The starting design is a nanobody of 121 residues, modelled against a transcriptional regulator of the XRE family from Bifidobacterium adolescentis. It sits across the ends of several helices and along the target's C-terminal tail. No binding measurements enter this account, and every structure and effect in it is a prediction.

Target sequence: MTYGNINDMASARIRAVMAAQNIPVAKVAEVWHQSVDMASRRINGTVELKLSEIDAFASNTGYKPIDFLADRFEIKMPALADVA

Starting nanobody: QVQLVESGGGLVQAGGSLRLSCAASGYTNGVVVFGWFRQAPGKEREGVAAMIVFTGKTLYADSVKGRFTISRDKGKNTVYLQMDSLKPEDTATYYCAAAVYLDSPDPYDHWGQGTQVTVSS

Modelled complex:
């Protein structure tokens, strides 16, 4: 994946996790203490993410903050397939 | 560190109901999935129900769908398993489990000691 900057990489990974875990923008907005519009602009990459926003998203979704900034990224799902 | 303590197990007749409780303490804000598991003597432990904390989505094993309900009282930091229409095959030790990171296919690193459920015919 080619990124123009590290923020584009982080926001794209956040969007990927949101899609995989069916997380609505409103839930992310609650975690970030922002309006839906403010959160949406950060999620789509038009406004830069703060490290605190990455940290909060990671802790609510089962990731470490570094996962959003590292060279590689893998989608993680709740491990429920064997149990359901 | 997350500590989990189950309660509410016991003996119940087939067709009856029982509610298990799982009291969570410690770094509970970091938990992303709560799960209920069970293990009958001589059998492998199996997952029964799970709740994804962030979205509230619940998942169930096919054998318990429509009979068991996982729920959570965030204010009491407690997860419940409501078990209705109990069958003798539901007899098992039931465990509460929690995952903080989704870094493996079985991410549940925190487990309670278990509570016994026995369903008589």
């Amino acid at each position: 994946m080619t990124y123009g900057n590290i923020n584009d990489m982080a926001s794209a990974r956040i969007r990927a996790v949101m899609a995989a875990q069916n997380i609505p923008v409103a839930k992310v907005a609650e975690v970030w203490h922002q309006s839906v519009d403010m959160a949406s602009r950060r999620i789509n990459g038009t406004v830069e993410l703060k490290l605190s926003e990455i940290d909060a998203f990671a802790s609510n979704t089962g990731y470490k903050p570094i996962d959003f900034l590292a060279d590689r990224f893998e989608i993680k799902m709740p491990a429920l397939a064997d149990v359901a | 560190q997350v500590q989990l303590v189950e309660s509410g197990g016991g003996l119940v007749q087939a067709g009856g109901s029982l509610r298990l409780s799982c009291a969570a303490s410690g770094y509970t804000n970091g938990v992303v999935v709560f799960g209920w598991f069970r293990q009958a003597p001589g059998k492998e432990r199996e997952g029964v129900a799970a709740m994804i904390v962030f979205t509230g989505k619940t998942l169930y094993a096919d054998s318990v769908k429509g009979r068991f309900t996982i729920s959570r009282d965030k204010g009491k930091n407690t997860v419940y398993l409501q078990m209705d229409s109990l069958k003798p095959e539901d007899t098992a030790t039931y465990y509460c489990a929690a995952a903080v990171y989704l870094d493996s296919p079985d991410p549940y690193d925190h487990w309670g000691q278990g509570t016994q459920v026995t369903v008589s015919s």

Residues are numbered sequentially along each chain, without an antibody numbering scheme. On the helical side of the site, the binder's Val32 in CDR1 rests against target Asn60, Thr61 and Gly62. In CDR2, Phe54 spreads over target Ile23, Lys27, Val31, Asn60 and Thr61, and Thr55 also meets Ile23.

Along the tail, the binder's Val33 and Ile52 touch target Pro78, Ala50 and Leu59 touch Leu80, and framework Phe37 reaches Val83. CDR3 bridges the two areas. Its Tyr101 lies against target Tyr63 and Lys64, while Leu102 forms a backbone-to-backbone hydrogen bond with Gly62 and contacts Lys76 and Pro78. Each trial alters the best design so far, called the parent, and is compared with it.

Trial 1 makes the CDR2 change Ile52Met, and the variant is predicted to bind far better. Isoleucine touches target Pro78, whereas methionine keeps that contact and also reaches Gln21. Its longer, unbranched side chain probably suits the gap between the tail and the helix end, a gain that seems to outweigh the loss of contact between binder Phe37 and target Val83. This variant becomes the parent.

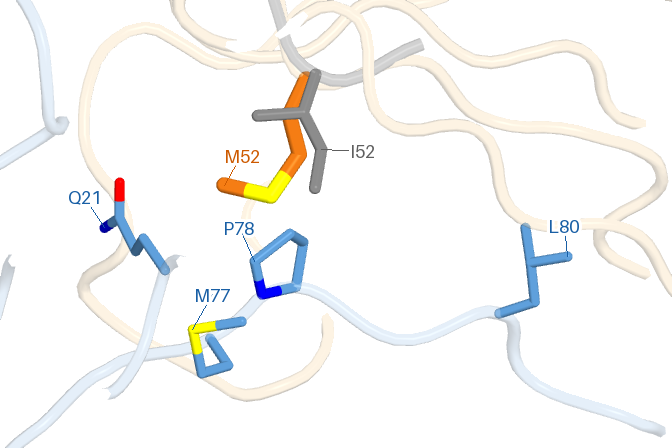
Ile52Met near target Gln21, Met77, Pro78 and Leu80, with the old side chain in gray, the new one in orange and the target's residues in blue. Here and below, any dashes link polar atoms that lie close in one sampled model; the text follows the consensus of the predictions, so the two can differ.

Trial 2 combines Phe54Leu, Tyr101Ile and Leu102Phe, and it underperforms badly in silico. The variant cannot be placed on the target with confidence, so there are no new contacts to read. It shrinks the side chains facing target Ile23 and Tyr63 while enlarging the one beside Pro78. All three remain hydrophobic, which suggests that shape matters, but the trial cannot say at which position. The parent stays.

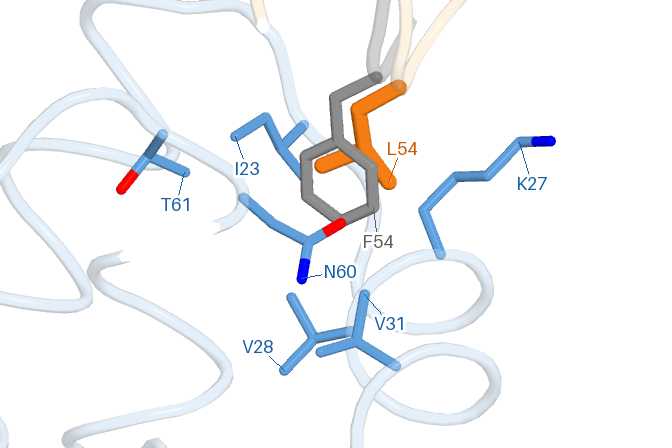
Phe54Leu beside target Ile23, Lys27, Val31, Asn60 and Thr61.

In trial 3, Met52Arg and Tyr101Gly together are computed to be highly unfavorable, and neither is kept. No reliable binding mode emerges. Arginine would bring a charge to where methionine meets target Gln21 and Pro78, and glycine removes the whole ring that lay against Tyr63 and Lys64. Either could account for the result.

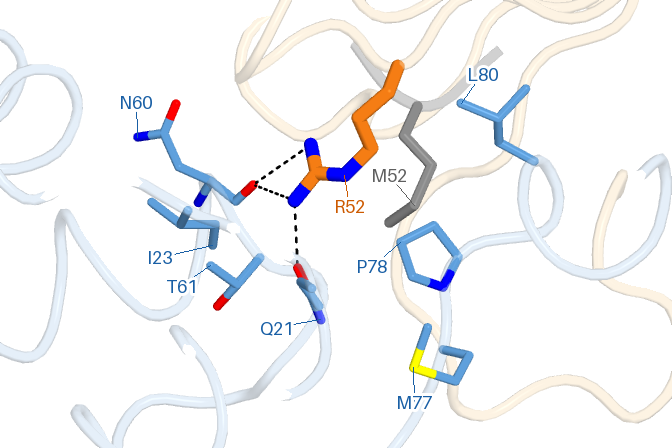
Met52Arg with target residues including Gln21, Ile23, Pro78 and Leu80.

Trial 4 introduces Val32Ser, Tyr101Trp and Leu102Glu, giving a much poorer predicted binder whose position on the target is uncertain. Serine offers less nonpolar surface to target Asn60, Thr61 and Gly62, and tryptophan needs more room beside Tyr63. Glutamate might pair with Lys76, but it would also put a charge against the nonpolar ring of Pro78. All three changes are dropped.

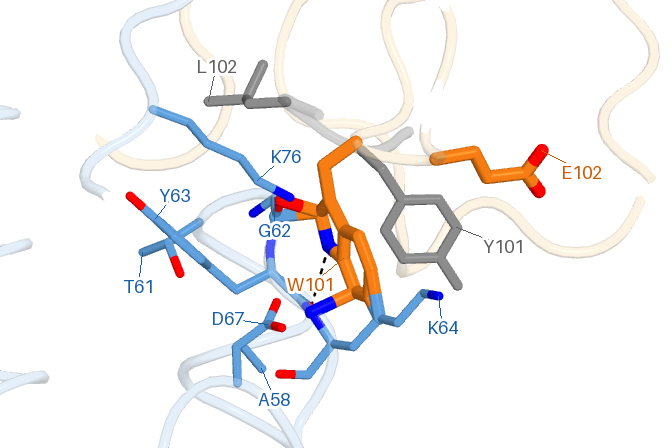
Tyr101Trp and Leu102Glu near target Gly62, Tyr63, Lys64 and Lys76.

Trial 5 pairs Gly30Asn in CDR1 with Asp106Gly in CDR3, and the result outperforms the parent in silico. Position 30 only grazes target Ser59, before and after. Asp106 had no consistent contact, while Gly106 lightly brushes target Ala81, Asp82 and Val83.

The clearer differences are in the binder's framework, where Phe37 now touches target Leu80 and Asp82, and Arg45 forms a salt bridge with Asp82. Removing an acidic side chain may let the acidic tail settle closer, although neither change is tested alone. Both pass into the new parent.

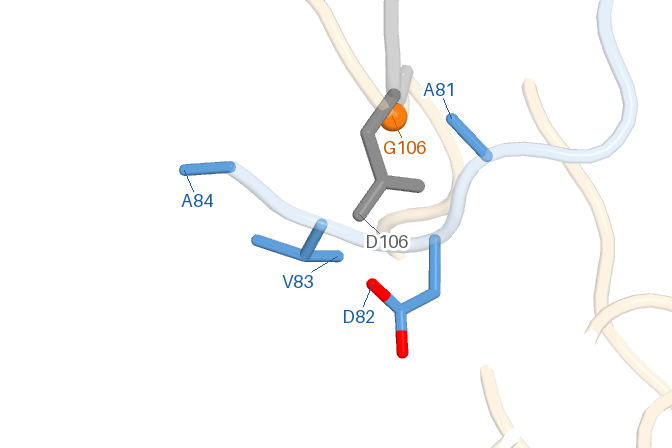
Asp106Gly alongside target Ala81, Asp82, Val83 and Ala84.

Trial 6 tries Gly106Ala with Tyr108Arg, which is predicted to destabilize the complex greatly. Tyr108 had been hydrogen bonded to the backbone of target Ala79, and neither Arg108 nor Ala106 keeps a steady contact. The binder's Phe37 loses Ala81 and Asp82, and the Arg45 salt bridge disappears. A new backbone hydrogen bond between binder Phe54 and target Lys27 does not compensate. The tail appears to loosen, whether from the added methyl group or the missing tyrosine, and the parent is retained.

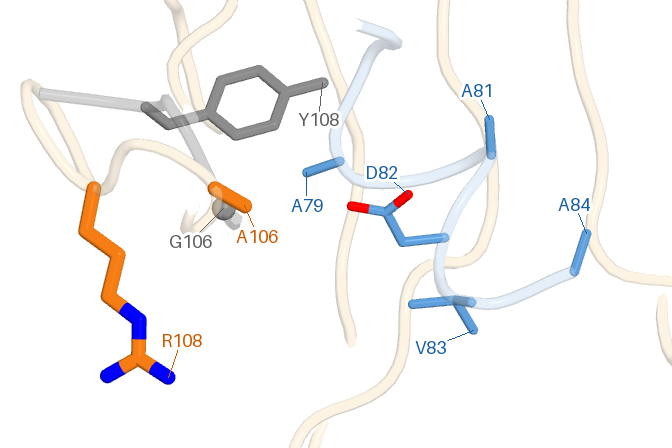
Gly106Ala and Tyr108Arg near target Ala79, Ala81, Asp82, Val83 and Ala84.

Trial 7 brings Asn30Ser and Phe34Tyr in CDR1 together with Pro107Glu in CDR3, and it yields a better predicted binder. Ser30 skims target Ser59 much as asparagine did, and position 34 has no steady target contact with either ring. Pro107 only brushed target Ala81, whereas Glu107 also makes light contact with Met77, Pro78 and Ala79. Binder Phe54 gains a backbone hydrogen bond to Lys27. A longer, more flexible residue may follow the tail better, but such faint contacts do not settle the cause. All three changes are carried forward.

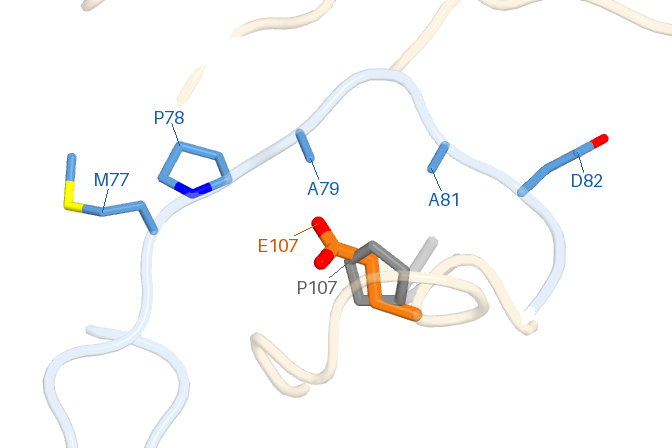
Pro107Glu beside target Met77, Pro78, Ala79, Ala81 and Asp82.

With Ser30Asp, Leu59Phe and Leu102Tyr, trial 8 is predicted to bind far worse, and no dependable complex is obtained. In the parent, Leu59 lies along target Pro78, Ala79 and Leu80, and Leu102 fits among Gly62, Lys76, Met77 and Pro78. Aromatic rings may be too bulky on either side of the tail, though the new charge near target Ser59 could also contribute. The variant is discarded.

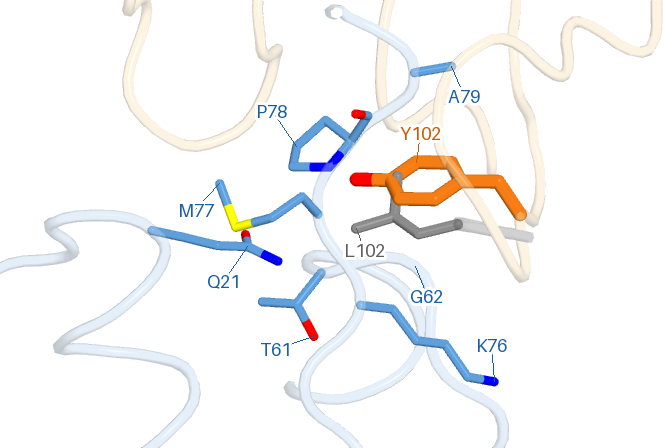
Leu102Tyr among target residues including Gly62, Lys76, Met77 and Pro78.

Trial 9 makes Phe54Glu and Leu59Val, a pair computed to be strongly unfavorable. The model finds no convincing placement. Although target Lys27 offers a possible partner for glutamate, the patch also includes the hydrophobic Ile23 and Val31, where burying a charge would be costly. Valine may also be too short to cover the tail from Pro78 to Leu80. The parent is unchanged.

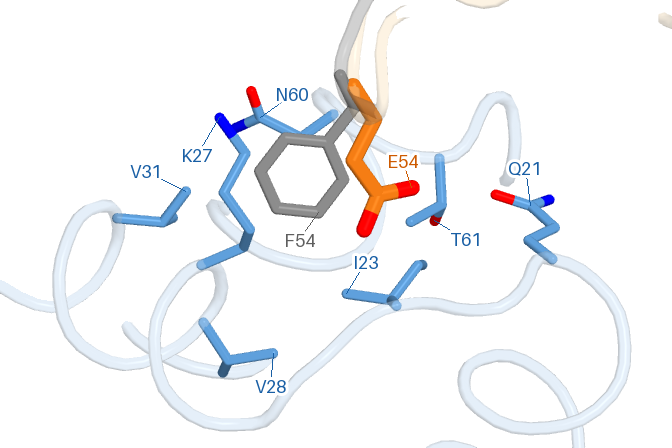
Phe54Glu, with the variant laid onto the earlier design's pose, near target Ile23, Lys27, Val31 and Thr61.

Trial 10 tests Thr55Gln alone, and predicted binding is about the same. Glutamine keeps threonine's contact with target Ile23 and adds a hydrogen bond to the backbone of Gln21. Elsewhere, binder Val32 picks up contact with Thr61, while Phe54 loses its backbone hydrogen bond to Lys27. The gains and the loss may simply cancel, so an added hydrogen bond need not mean an improvement. Thr55 stays.

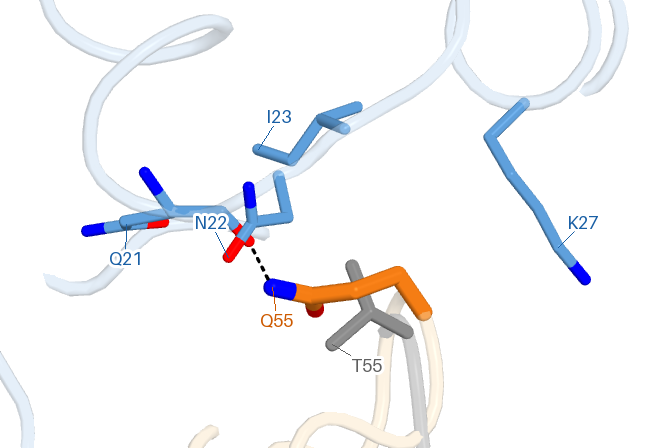
Thr55Gln next to target Gln21, Asn22, Ile23 and Lys27.

In trial 11, Val32Gln and Phe54Gln underperform in silico by a wide margin, leaving the binding mode unresolved. Val32 had rested on target Asn60 and Gly62, and Phe54 on the neighboring patch around Ile23 and Val31. Polar amides plausibly give up water here without finding good partners in return, although their separate effects are unknown. Neither is adopted.

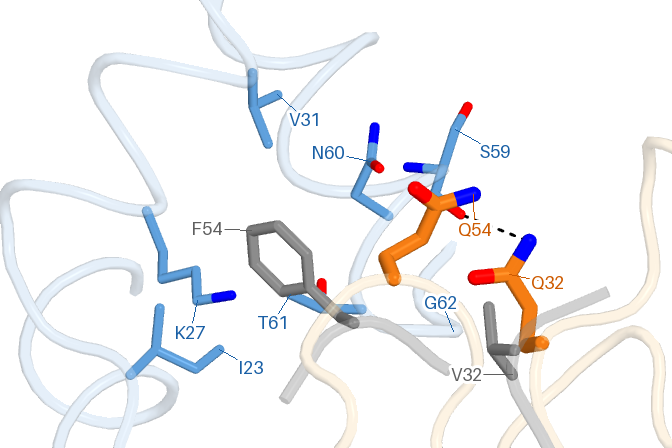
Phe54Gln and Val32Gln near target Ile23, Lys27, Val31, Asn60, Thr61 and Gly62.

Trial 12 combines Thr55Tyr, Tyr101Trp and Leu102Glu, and the variant is predicted to bind much worse. It has no trustworthy pose. The ring at position 55 could crowd target Ile23, but the two CDR3 changes also appeared in trial 4. That shared pair, which replaces the side chains facing target Tyr63, Lys64 and Pro78, is the simpler suspect. The parent stands.

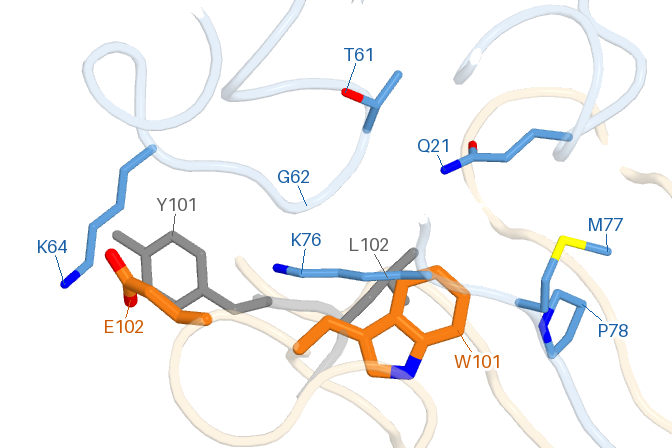
Tyr101Trp and Leu102Glu with target Gly62, Lys64, Lys76, Met77 and Pro78.

Trial 13 applies Phe54Leu by itself, and this is predicted to stabilize the complex. Phenylalanine touched target Ile23, Lys27, Val31, Asn60 and Thr61 and made a backbone hydrogen bond to Lys27. Leucine keeps only the contact with Ile23, so the contacts do not explain the gain. A smaller hydrophobic side chain may let the rest of the binder seat more comfortably. The result also shifts suspicion in trial 2 toward the CDR3 changes, though the parent was different then. Leu54 joins the parent.

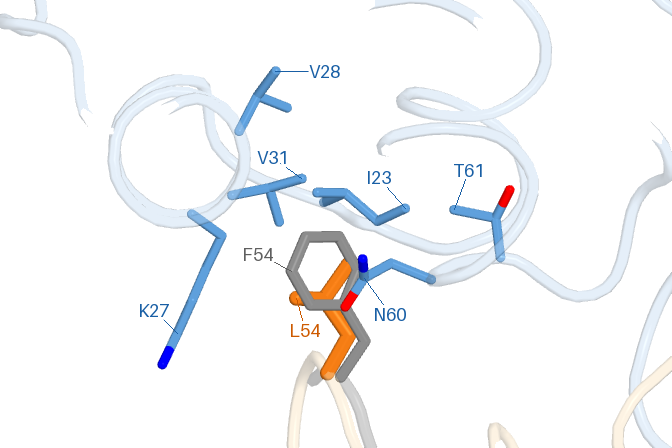
Phe54Leu facing target Ile23, Lys27, Val28, Val31, Asn60 and Thr61.

Trial 14 makes Met52Phe, Leu102Gly and Gly106Asn, producing a far poorer predicted binder that cannot be confidently positioned. A rigid ring replaces the flexible methionine between target Gln21 and Pro78. Glycine could in principle keep the backbone hydrogen bond to Gly62, but it has no side chain to lay against Lys76, Met77 and Pro78. Asparagine adds bulk near the end of the tail. Any of these may do harm, and none is kept.

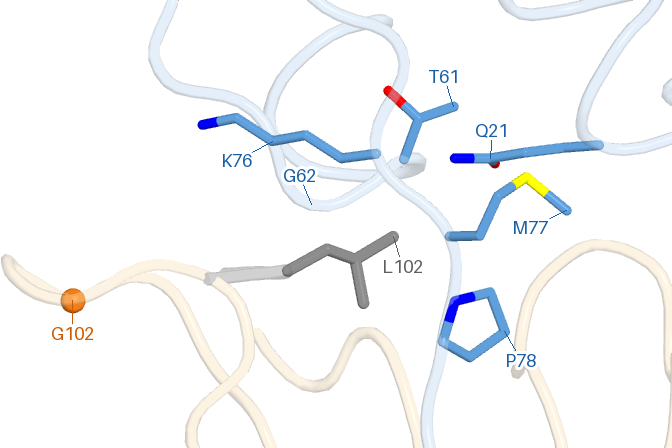
Leu102Gly, with the variant laid onto the earlier design's pose, near target Gly62, Lys76, Met77 and Pro78.

Trial 15 joins the reversion Leu54Phe to Pro105Thr and Glu107Lys, and the combination is computed to be unfavorable. Phe54 recovers its broad contacts and its hydrogen bond to target Lys27. In CDR3, Pro105 had touched target Val83 and Ala84, whereas threonine holds only Val83. Glu107 had come to form a hydrogen bond with the backbone of Ala79, while lysine merely brushes Asp82 and Val83.

Binder Gly47 gains a backbone hydrogen bond with target Leu80, but Met52 loses Gln21, Leu59 loses Ala79, and Asp103 loses its salt bridge with Lys76. The tail seems to shift, though trial 13 suggests that the reversion could itself explain some or all of the decline. The parent remains.

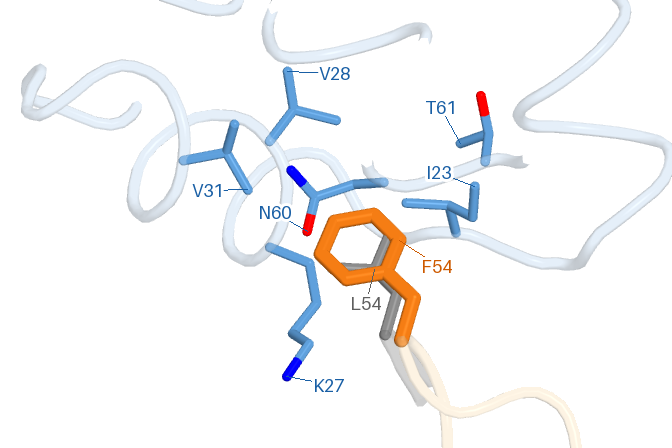
Leu54Phe beside target Ile23, Lys27, Val31, Asn60 and Thr61.

Trial 16 isolates Tyr101Trp, which is predicted to destabilize the complex severely. Tyrosine lay against target Tyr63 and Lys64, and with tryptophan no credible pose is found. The larger ring system may not fit, or the tyrosine hydroxyl may be missed. This change could have been enough to spoil trials 4 and 12, so those say little about Val32Ser, Thr55Tyr or Leu102Glu. Tyr101 is retained.

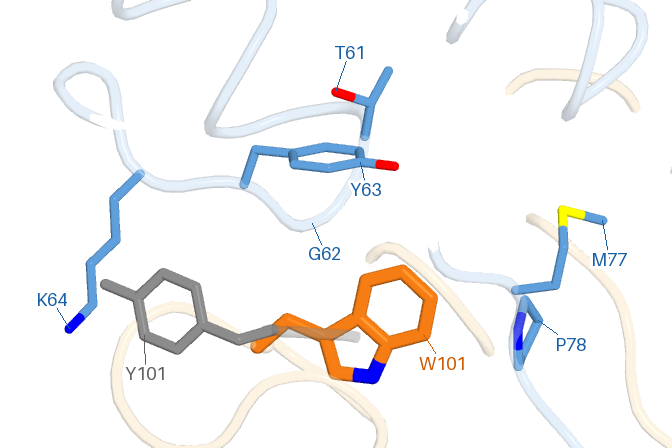
Tyr101Trp near target Thr61, Gly62, Tyr63 and Lys64.

Trial 17 pairs Leu102Ser with Pro105Tyr and underperforms heavily in silico, again without a reliable placement. Serine would leave much of leucine's surface on target Lys76, Met77 and Pro78 uncovered. Tyrosine replaces the compact proline that meets Val83 and Ala84 and may also alter the shape of CDR3. Both changes are set aside.

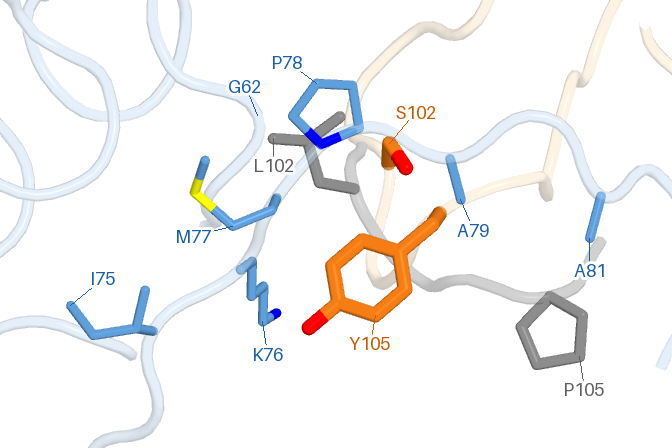
Pro105Tyr and Leu102Ser, with the variant laid onto the earlier design's pose, near target Gly62, Lys76, Met77, Pro78 and Ala81.

The best design overall is the one from trial 13. It differs from the start by Gly30Ser, Phe34Tyr, Ile52Met, Phe54Leu, Asp106Gly and Pro107Glu. It is predicted to bind far better than the starting nanobody, and its interface is modelled with confidence.

Final nanobody: QVQLVESGGGLVQAGGSLRLSCAASGYTNSVVVYGWFRQAPGKEREGVAAMMVLTGKTLYADSVKGRFTISRDKGKNTVYLQMDSLKPEDTATYYCAAAVYLDSPGEYDHWGQGTQVTVSS

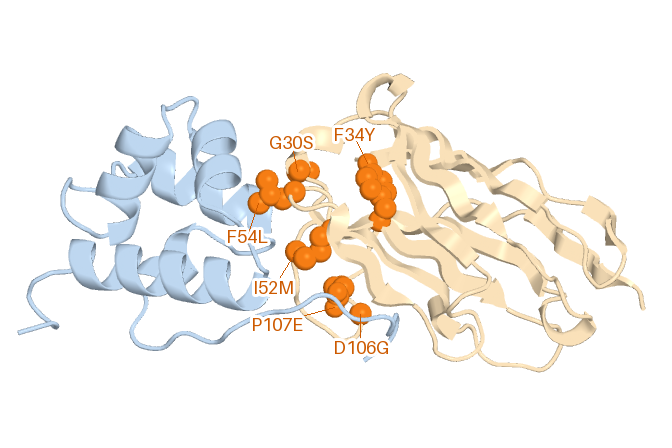
The whole final complex, with the target in pale blue, the binder in pale orange and the side chains that differ from the start as orange spheres.

Against this target, the predictions favor a binder that holds the tail along its length. Target Pro78 is the hub, surrounded by the binder's Val33, Met52, Leu59 and Leu102, and a flexible methionine that also reaches Gln21 is the best supported single gain. Farther along, binder Glu107 and Tyr108 form hydrogen bonds with the backbone of Ala79, Phe37 covers Leu80 through Asp82, Trp111 touches Asp82, and Pro105 meets Val83 and Ala84. Salt bridges join binder Asp103 to target Lys76 and binder Arg45 to target Asp82. Glycine at binder position 106 appears to leave room for this arrangement, though it is never tested alone.

On the helical side, the predictions favor modest hydrophobic side chains, with Val32 against target Asn60 to Gly62 and leucine in preference to phenylalanine at position 54 against Ile23. Neighboring position 55 accepts threonine or glutamine. Between the two areas, they favor Tyr101 against target Tyr63 and Lys64, and Leu102 with its backbone bonded to Gly62.

The clearest thing to avoid is tryptophan at position 101. The predictions also discourage replacing Leu102, putting polar or charged side chains at 32, 52 or 54, and resizing Leu59, though these warnings rest on combined changes. Throughout, they favor side chains that fit the site, even when a larger one would touch more of it.